# Nanobody design review: a deazaflavin-dependent oxidoreductase

The target was a nitroreductase family deazaflavin-dependent oxidoreductase from Actinomycetes.

Target sequence: MPTVPSDEEFRTYNEGVIREFRANRGTVSRPPFPILLLTTTGARTGRRATVPLGFGVDDEGRVFVVASKAGSPTHPAWFHNLRADPVVTVELGAGSYRARAVVTTGEERDRLYRLVSDGTSAYEQNTDRKFPVIVLEGVPAPA

Starting nanobody, numbered sequentially along the chain: DVQLQASGGGSVQAGGSLRLSCVASQNVFRFISMGWYRQVPGSQRERVALILFDILLYAGSVEGRFTISRDNAKNSIYLQMNNLKPEDSAVYYCRALDYGSYWGQGTQVTVSS

A model of the two together, with the target as the first chain:
Amino acid sequence: MPTVPSDEEFRTYNEGVIREFRANRGTVSRPPFPILLLTTTGARTGRRATVPLGFGVDDEGRVFVVASKAGSPTHPAWFHNLRADPVVTVELGAGSYRARAVVTTGEERDRLYRLVSDGTSAYEQNTDRKFPVIVLEGVPAPA
Amino acid sequence: DVQLQASGGGSVQAGGSLRLSCVASQNVFRFISMGWYRQVPGSQRERVALILFDILLYAGSVEGRFTISRDNAKNSIYLQMNNLKPEDSAVYYCRALDYGSYWGQGTQVTVSS
């Protein structure tokens, strides 16, 4: 059984991916699939935290992410952050936008999860929790 | 207020090509995404191709045959449709998404066998 990486292992890996992403207009060598960068505001600290994530695009063209943390039994820190402050920043390719994080529930969550789950189905089957699925809806810049 | 005008539809025999155009009333680089959707009567609209910033996404049924592109100077996106099949027959719509969703009027594509 693969082990779930520690928080420090995630941080070190993520820092490398973020540097590569920004240096290469969103292209990374690892992981071998397209990613975005999600920046949230720390619920306790107020500090910005950026993580690289795989993403899906729904039938309406909305971008969504899954809070899987590689199948960990607990939710990732960025999920807790966006529940406290749902206004986040998304970097995709060489572009970025402000978004409101909308946590989906019920049949909508299940439907979106199935759009991406072929590569992640083992994670959800290995834990007692359903992973949150979050739509990142664009919002205008503040006036 | 965003207006989108789609054009370039028509009738073509299977194996043929068409190029759809969509002109926006505002700069096309401002949108999170722009793309093409299609609909046959009695069915839901389906996504055909999408430009998500600089990432291109295609429906599996059109990959390798269709190419989406953007020309910022002309405020336009295009869909080059090659090796057309009868099942590609539909009304094609362009769409833009930022914090709202905007649709163009459709343009009919008819592919005869």

All structures and binding outcomes described here were computed, not measured.

## 1. Phe53Tyr + Ile55Phe

With Phe53Tyr + Ile55Phe installed in CDR2, the nanobody was predicted to bind about as well as the starting design, which remained the incumbent. Tyr53 lay against target Leu92, Gly95 and Tyr97, as phenylalanine had. The new ring at binder position 55 kept target Leu92 and also reached target Pro34 and Phe55, but the wider hydrophobic contact brought no net benefit.

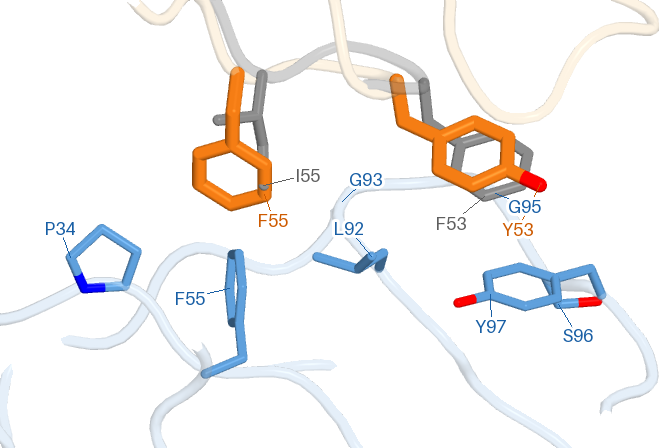
Phe53Tyr + Ile55Phe, with old side chains in gray, new ones in orange, and target residues including Pro34, Phe55, Leu92 and Tyr97 in blue. In every panel, a dashed line is a polar contact in that particular model; a bond that most other predictions lack is treated as absent in the text.

## 2. Asp54Asn

The predicted consequence of Asp54Asn for complex formation was a gain. In CDR2, aspartate had only grazed target Arg25, Gly93 and Ala94. Asparagine hydrogen-bonded to the backbone of target Arg25 and Ala94 and settled against Gly93 and Ala94, while binder Ile55 also reached target Gly93. An amide can donate hydrogen bonds to backbone carbonyls, which a carboxylate cannot, and this probably explained the gain. The mutation was carried forward.

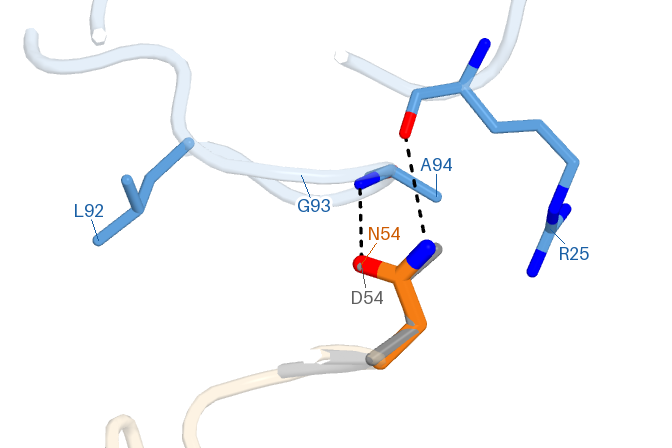
Asp54Asn beside target Arg25, Leu92, Gly93 and Ala94.

## 3. Leu97Gly

The effect of Leu97Gly on modelled binding was negative, and the incumbent stayed. This CDR3 leucine had rested on target Arg62, whereas glycine made no lasting contact. The likely cost was lost packing against the arginine, perhaps compounded by a more flexible loop.

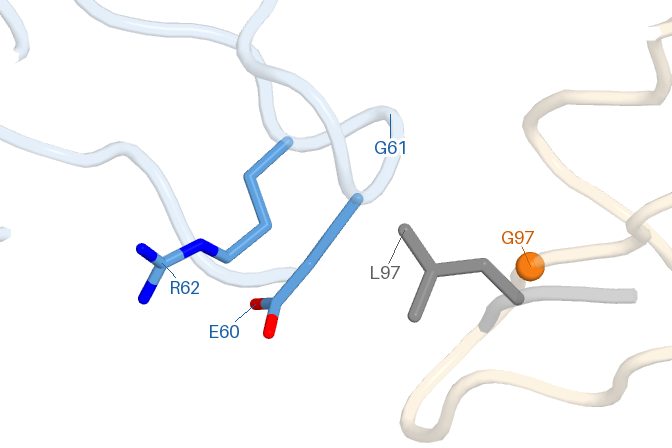
Leu97Gly beside target Glu60, Gly61 and Arg62.

## 4. Tyr99Ser

Tyr99Ser in CDR3 left predicted binding essentially as it was and was not kept. Tyrosine had covered target Gly138, Val139 and Pro140, and serine still met Val139 and Pro140. Both the ring and its contact with target Gly138 therefore seemed dispensable.

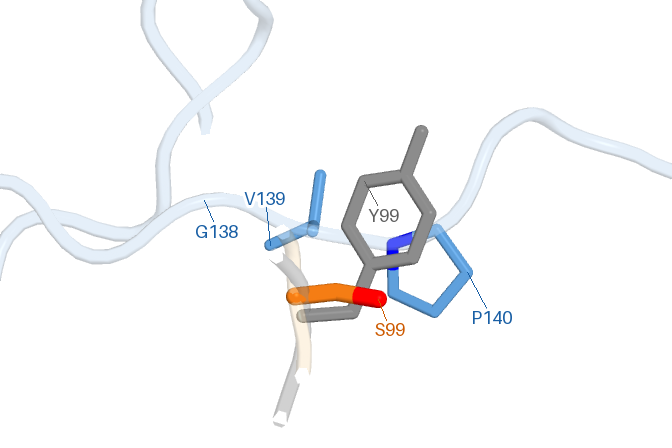
Tyr99Ser beside target Gly138, Val139 and Pro140.

## 5. Leu50Lys + Tyr99Glu

The Leu50Lys + Tyr99Glu variant was expected to bind far less tightly than the incumbent and was dropped. Leu50 in CDR2 had lightly brushed target Val57 and Gly61, and Tyr99 had lain along target Gly138 to Pro140. The variant could not be placed reliably on the target. New charges beside these largely nonpolar patches may have been costly, but neither mutation was isolated.

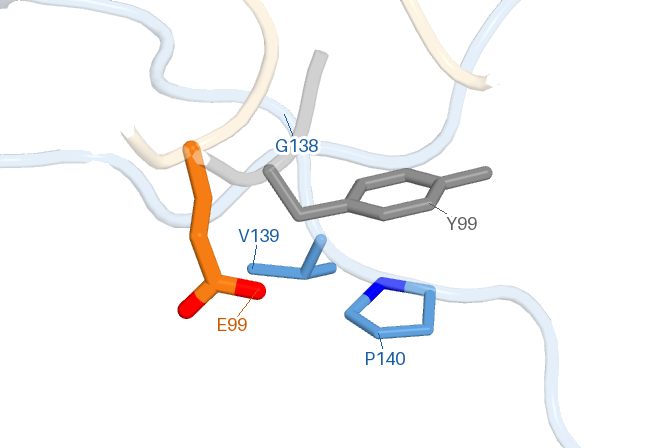
Tyr99Glu near target Gly138, Val139 and Pro140, with the variant laid onto the incumbent's pose.

## 6. Asp98Ile

With Asp98Ile in CDR3, the nanobody was computed to be a roughly equivalent binder, so Asp98 stayed. Either side chain only skimmed target Gly138, which may be why exchanging an acid for a hydrophobic group mattered so little. Elsewhere, binder Phe53 lost contact with target Ser96.

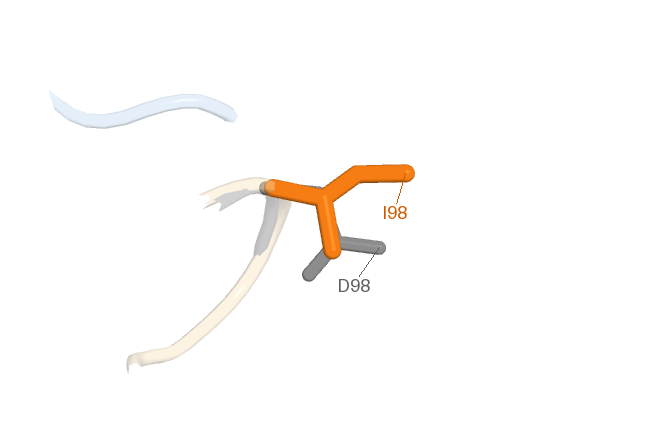
Asp98Ile, with no target residue close enough to be drawn.

## 7. Leu52Tyr + Asn54Gln

For Leu52Tyr + Asn54Gln, the predicted result was a large loss of binding, and neither was kept. Binder Leu52 had nestled against target Val63 and Leu92, while Asn54 bonded to the target backbone. No dependable arrangement of the complex emerged afterward. Tyrosine may have been too bulky for the aliphatic patch, or the longer glutamine may have fitted poorly.

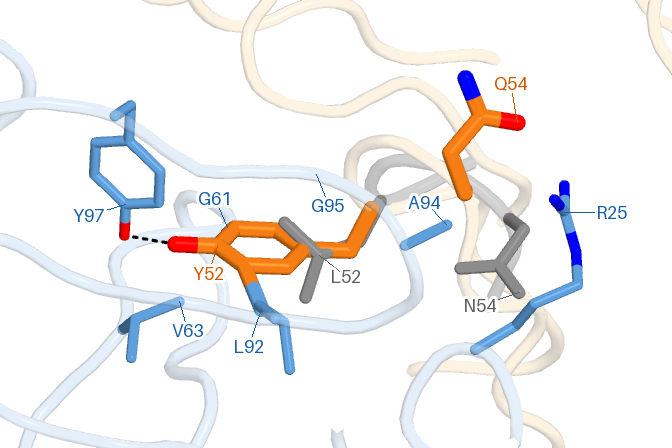
Leu52Tyr + Asn54Gln among target Arg25, Val63, Leu92 and Ala94.

## 8. Ser33Lys + Phe53Trp

Ser33Lys + Phe53Trp had a strongly negative effect on computed binding, and the incumbent stood. Lys33 in CDR1 hydrogen-bonded to the backbone of target Gly61, which serine had scarcely reached. Trp53 kept target Gly95 and Tyr97 but lost Leu92 and Ser96. The nanobody shifted, separating its Ile32, Leu52 and Leu57 from target Tyr97, Val63 and Val57, respectively. Either larger side chain could have displaced it, and the new bond apparently did not repay the lost packing.

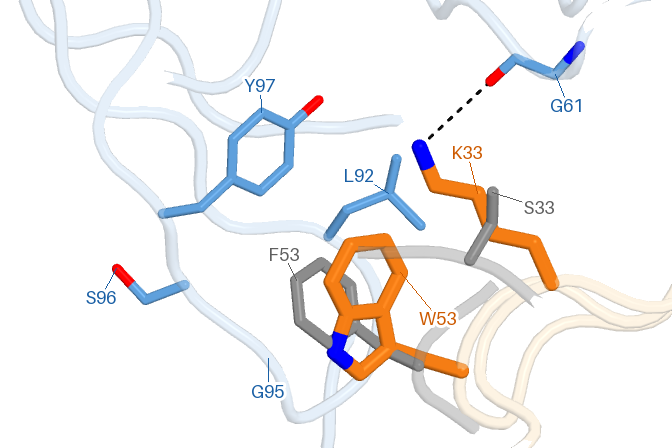
Ser33Lys + Phe53Trp beside target Gly61, Leu92, Gly95, Ser96 and Tyr97.

## 9. Leu52Trp + Asn54His

Leu52Trp + Asn54His in CDR2 greatly weakened predicted binding and was discarded. Leucine's packing against target Val63 and Leu92 and asparagine's backbone bonds gave way to a complex with no trustworthy geometry. An aromatic residue at binder position 52 may again have caused crowding, although position 54 had also changed.

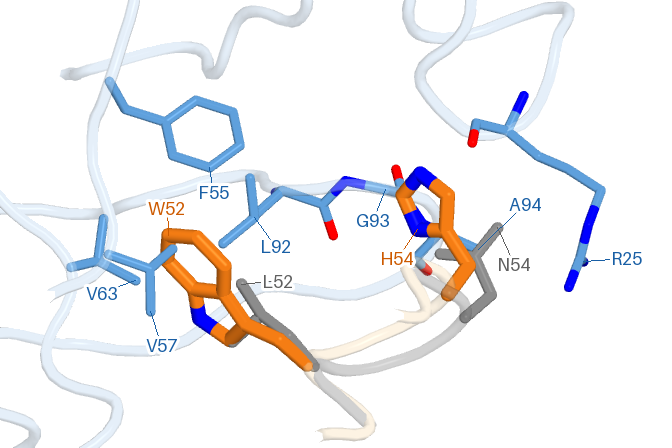
Leu52Trp + Asn54His laid onto the incumbent's pose, near target Arg25, Val63, Leu92 and Ala94.

## 10. Asn54His + Tyr99Glu

Taken as a pair, Asn54His + Tyr99Glu was expected to give much looser binding, and the incumbent was retained. The mutations replaced the amide that bonded to target Arg25 and Ala94 and the ring along target Gly138 to Pro140, leaving the binding mode unresolved. Each had already appeared in a poorly performing pair, so either could have been responsible.

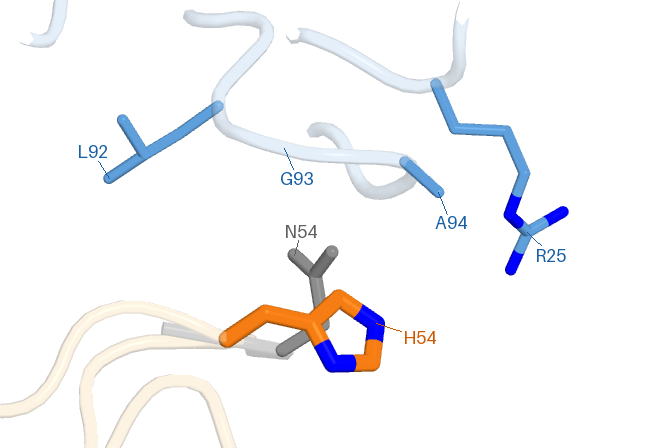
Asn54His beside target Arg25, Leu92, Gly93 and Ala94.

## 11. Phe53Leu

With Phe53Leu in place, the nanobody was predicted to be an inferior binder, and Phe53 stayed. Leucine still touched target Leu92, Gly95 and Tyr97 but not Ser96, and neighboring binder Asn54 lost its bond to the backbone of target Arg25. The flat phenyl ring probably fitted this surface better and helped position the asparagine.

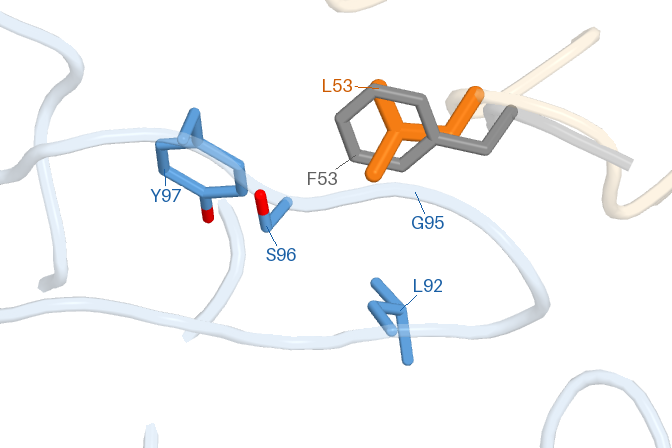
Phe53Leu beside target Leu92, Gly95, Ser96 and Tyr97.

## 12. Asn54Gln + Tyr99Met

The computed consequence of Asn54Gln + Tyr99Met was a large loss in binding, and the pair was set aside. Gln54 reproduced asparagine's bonds to target Arg25 and Ala94, along with its packing. Met99 kept target Val139 and Pro140 and lost Gly138, as serine had done harmlessly. The contacts did not explain so large a drop.

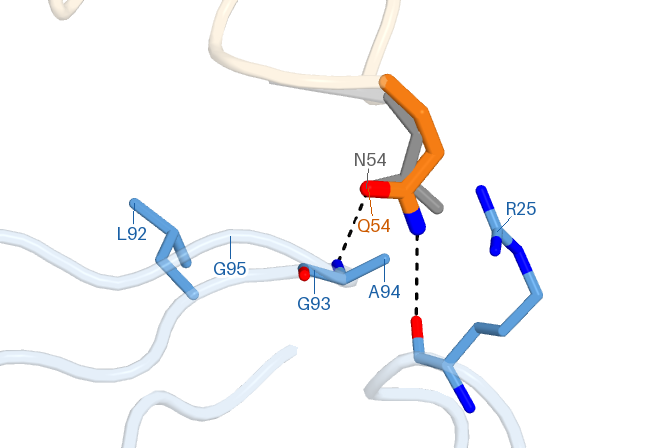
Asn54Gln beside target Arg25, Gly93 and Ala94.

## 13. Met34Ile + Arg95Val

The effect of Met34Ile + Arg95Val on predicted binding was positive, and both entered the incumbent. Position 34 in CDR1 made no stable target contact before or after. Arg95 in CDR3 had leaned on target Glu60 and bonded to its backbone, whereas valine did not engage the target.

The new contacts arose elsewhere. Binder Ser33 bonded to the backbone of target Gly61, and framework Tyr37 bonded to that of target Asp58 while touching Asp59. Binder Arg47 lost its bond to target Asp58, and binder Leu52 and Phe53 lost target Val63 and Ser96, respectively. The pair may have reseated the nanobody against the acidic loop, though neither mutation could be credited alone.

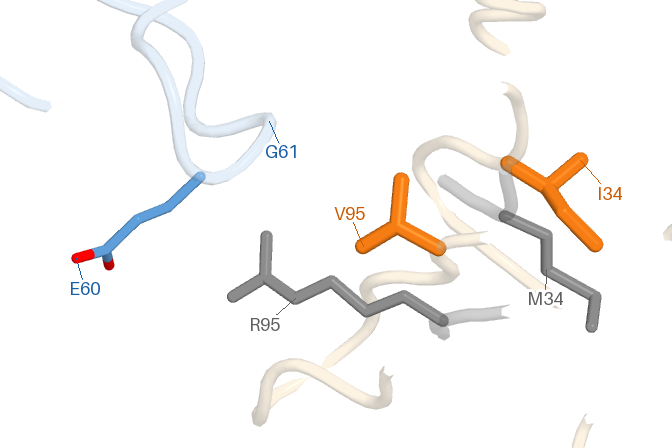
Met34Ile + Arg95Val near target Glu60 and Gly61.

## 14. Leu50Ile + Phe53Ile

Leu50Ile + Phe53Ile weakened modelled binding and was not adopted. Ile50 only grazed target Val57, where leucine had packed, and Ile53 kept target Leu92 but lost Gly95 and Tyr97. Binder Ser33, Tyr37 and Asn54 lost their bonds to target Gly61, Asp58 and Arg25, respectively. Fresh packing by binder Arg47, Leu52 and Leu97 did not compensate. Alongside Phe53Leu, this suggested that the phenyl ring mattered, although Ile50 may have contributed.

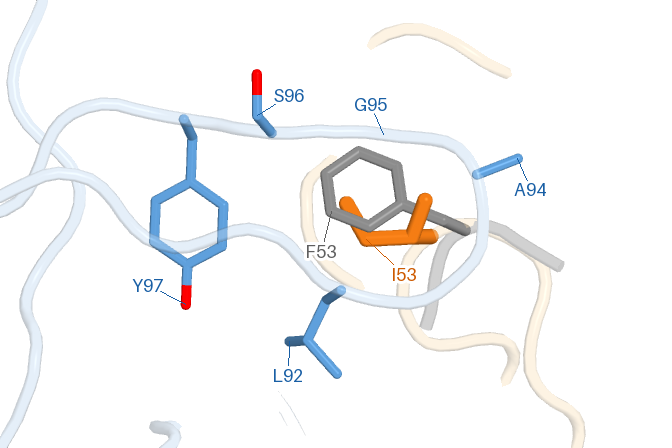
Phe53Ile beside target Leu92, Gly95 and Tyr97.

## 15. Asn54Ser + Tyr99Arg

The Asn54Ser + Tyr99Arg variant was predicted to hold the target far less tightly than the incumbent and was dropped. Its placement was too uncertain to assign contacts. Serine may have been too short to bridge target Arg25 and Ala94 as asparagine had, and arginine may have suited the nonpolar target Val139 and Pro140 less well than tyrosine.

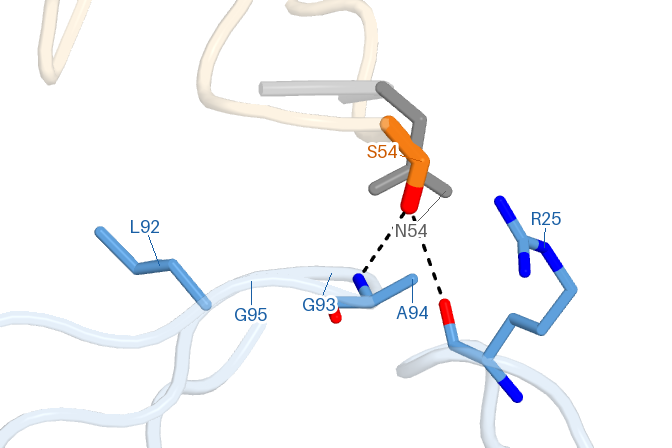
Asn54Ser beside target Arg25, Gly93 and Ala94.

## 16. Leu97Trp + Tyr99Glu

With Leu97Trp + Tyr99Glu installed, the nanobody was computed to be a far poorer binder, and neither was kept. Trp97 preserved leucine's contact with target Arg62 and added Glu137. Glu99 held only target Pro140, giving up Gly138 and Val139. Every variant containing Glu99 had fared badly, which cast suspicion on the charge, but it was never tested alone.

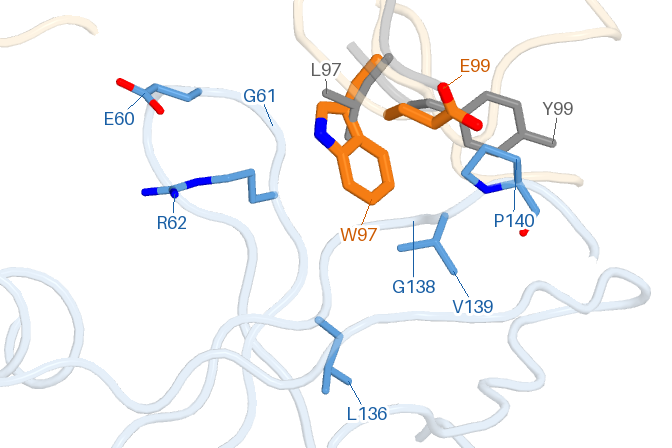
Leu97Trp + Tyr99Glu beside target Arg62, Gly138, Val139 and Pro140.

## 17. Leu50Gly + Leu97Trp

Leu50Gly + Leu97Trp brought a large predicted loss in complex formation, leaving the incumbent unchanged. The leucines had rested on target Val57 and Arg62, respectively, and without them no credible docking emerged. Glycine may have left a gap or loosened CDR2, and tryptophan may have been too large.

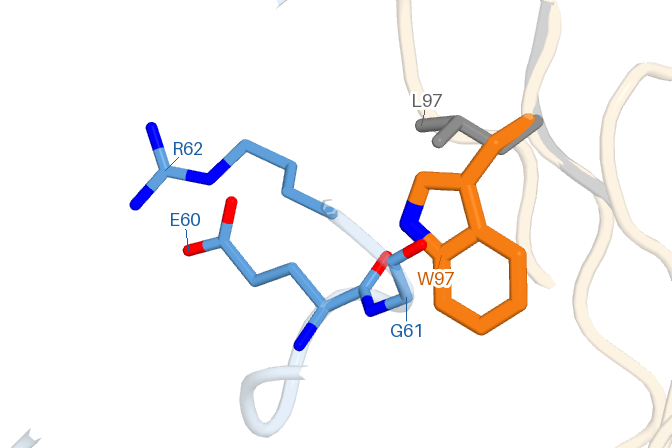
Leu97Trp near target Glu60, Gly61 and Arg62, with the variant laid onto the incumbent's pose.

## 18. Leu97Tyr + Gly100Arg

Leu97Tyr + Gly100Arg had a positive effect on predicted binding, and both were kept. Binder Tyr97 retained leucine's contact with target Arg62, added Gly61 and hydrogen-bonded to the backbone of target Gly138. Arg100, like the glycine before it, made no persistent contact. Elsewhere, framework Arg45 formed a salt bridge with target Asp59, and binder Ser101 met target Glu60 and bonded to its backbone. Tyrosine's combination of ring and hydroxyl plausibly suited the site, while Arg100 may have reshaped CDR3 or complemented the nearby acidic residues. Their contributions were not separated.

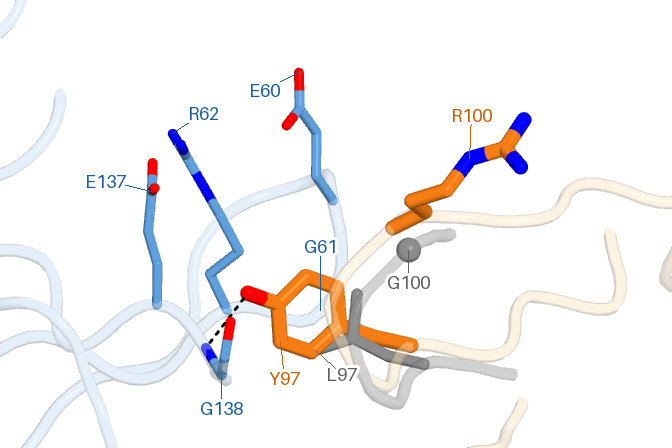
Leu97Tyr + Gly100Arg near target Glu60, Gly61, Arg62 and Gly138.

## The final design

The best design was variant 18, carrying Met34Ile + Asp54Asn + Arg95Val + Leu97Tyr + Gly100Arg. It was predicted to bind far better than the starting nanobody, with a confidently modelled interface.

Final sequence: DVQLQASGGGSVQAGGSLRLSCVASQNVFRFISIGWYRQVPGSQRERVALILFNILLYAGSVEGRFTISRDNAKNSIYLQMNNLKPEDSAVYYCVAYDYRSYWGQGTQVTVSS

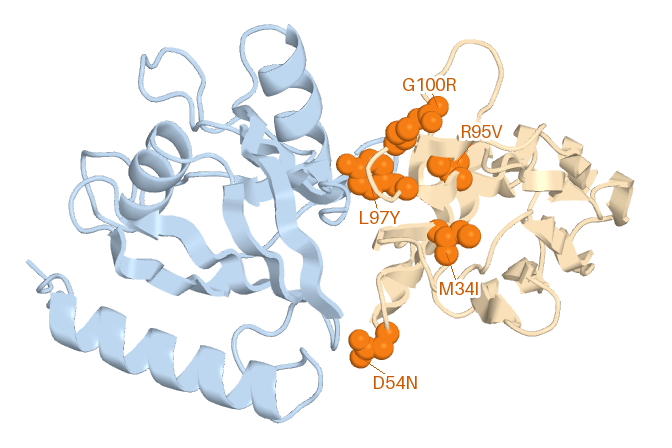
The whole final complex, with the target in pale blue, the binder in pale orange and side chains that differ from the start as orange spheres.

## What the predictions favored

The predictions favored a hydrophobic CDR2 gathered around target Leu92, which binder Leu52, Phe53 and Ile55 all touched. Around them, binder Leu50 met target Val57, Leu57 met target Pro34 and Phe55, and Ile32 met target Tyr97. Binder position 53 preferred phenylalanine to leucine, with tyrosine tolerated in one pair. Asparagine at binder position 54, bonded to the target backbone, was the only improvement traced to a single mutation.

Along the target's Asp58 to Arg62 stretch, the favored design made backbone hydrogen bonds through its Ser33, Tyr37 and Ser101 and a salt bridge through Arg45. These appeared after mutations at other binder positions, so Ile34 with Val95, and Tyr97 with Arg100, were best treated as pairs. Binder position 97 appeared to need a side chain able to cover target Arg62, whereas position 98 accepted isoleucine and position 99 serine.

The predictions disfavored leucine at binder position 53 and glycine at 97. Other warnings came only from paired mutations and were less certain: replacing Leu50 or Asn54, aromatics at 52, tryptophan or isoleucine at 53, lysine at 33, tryptophan at 97, and a charged residue or methionine at 99.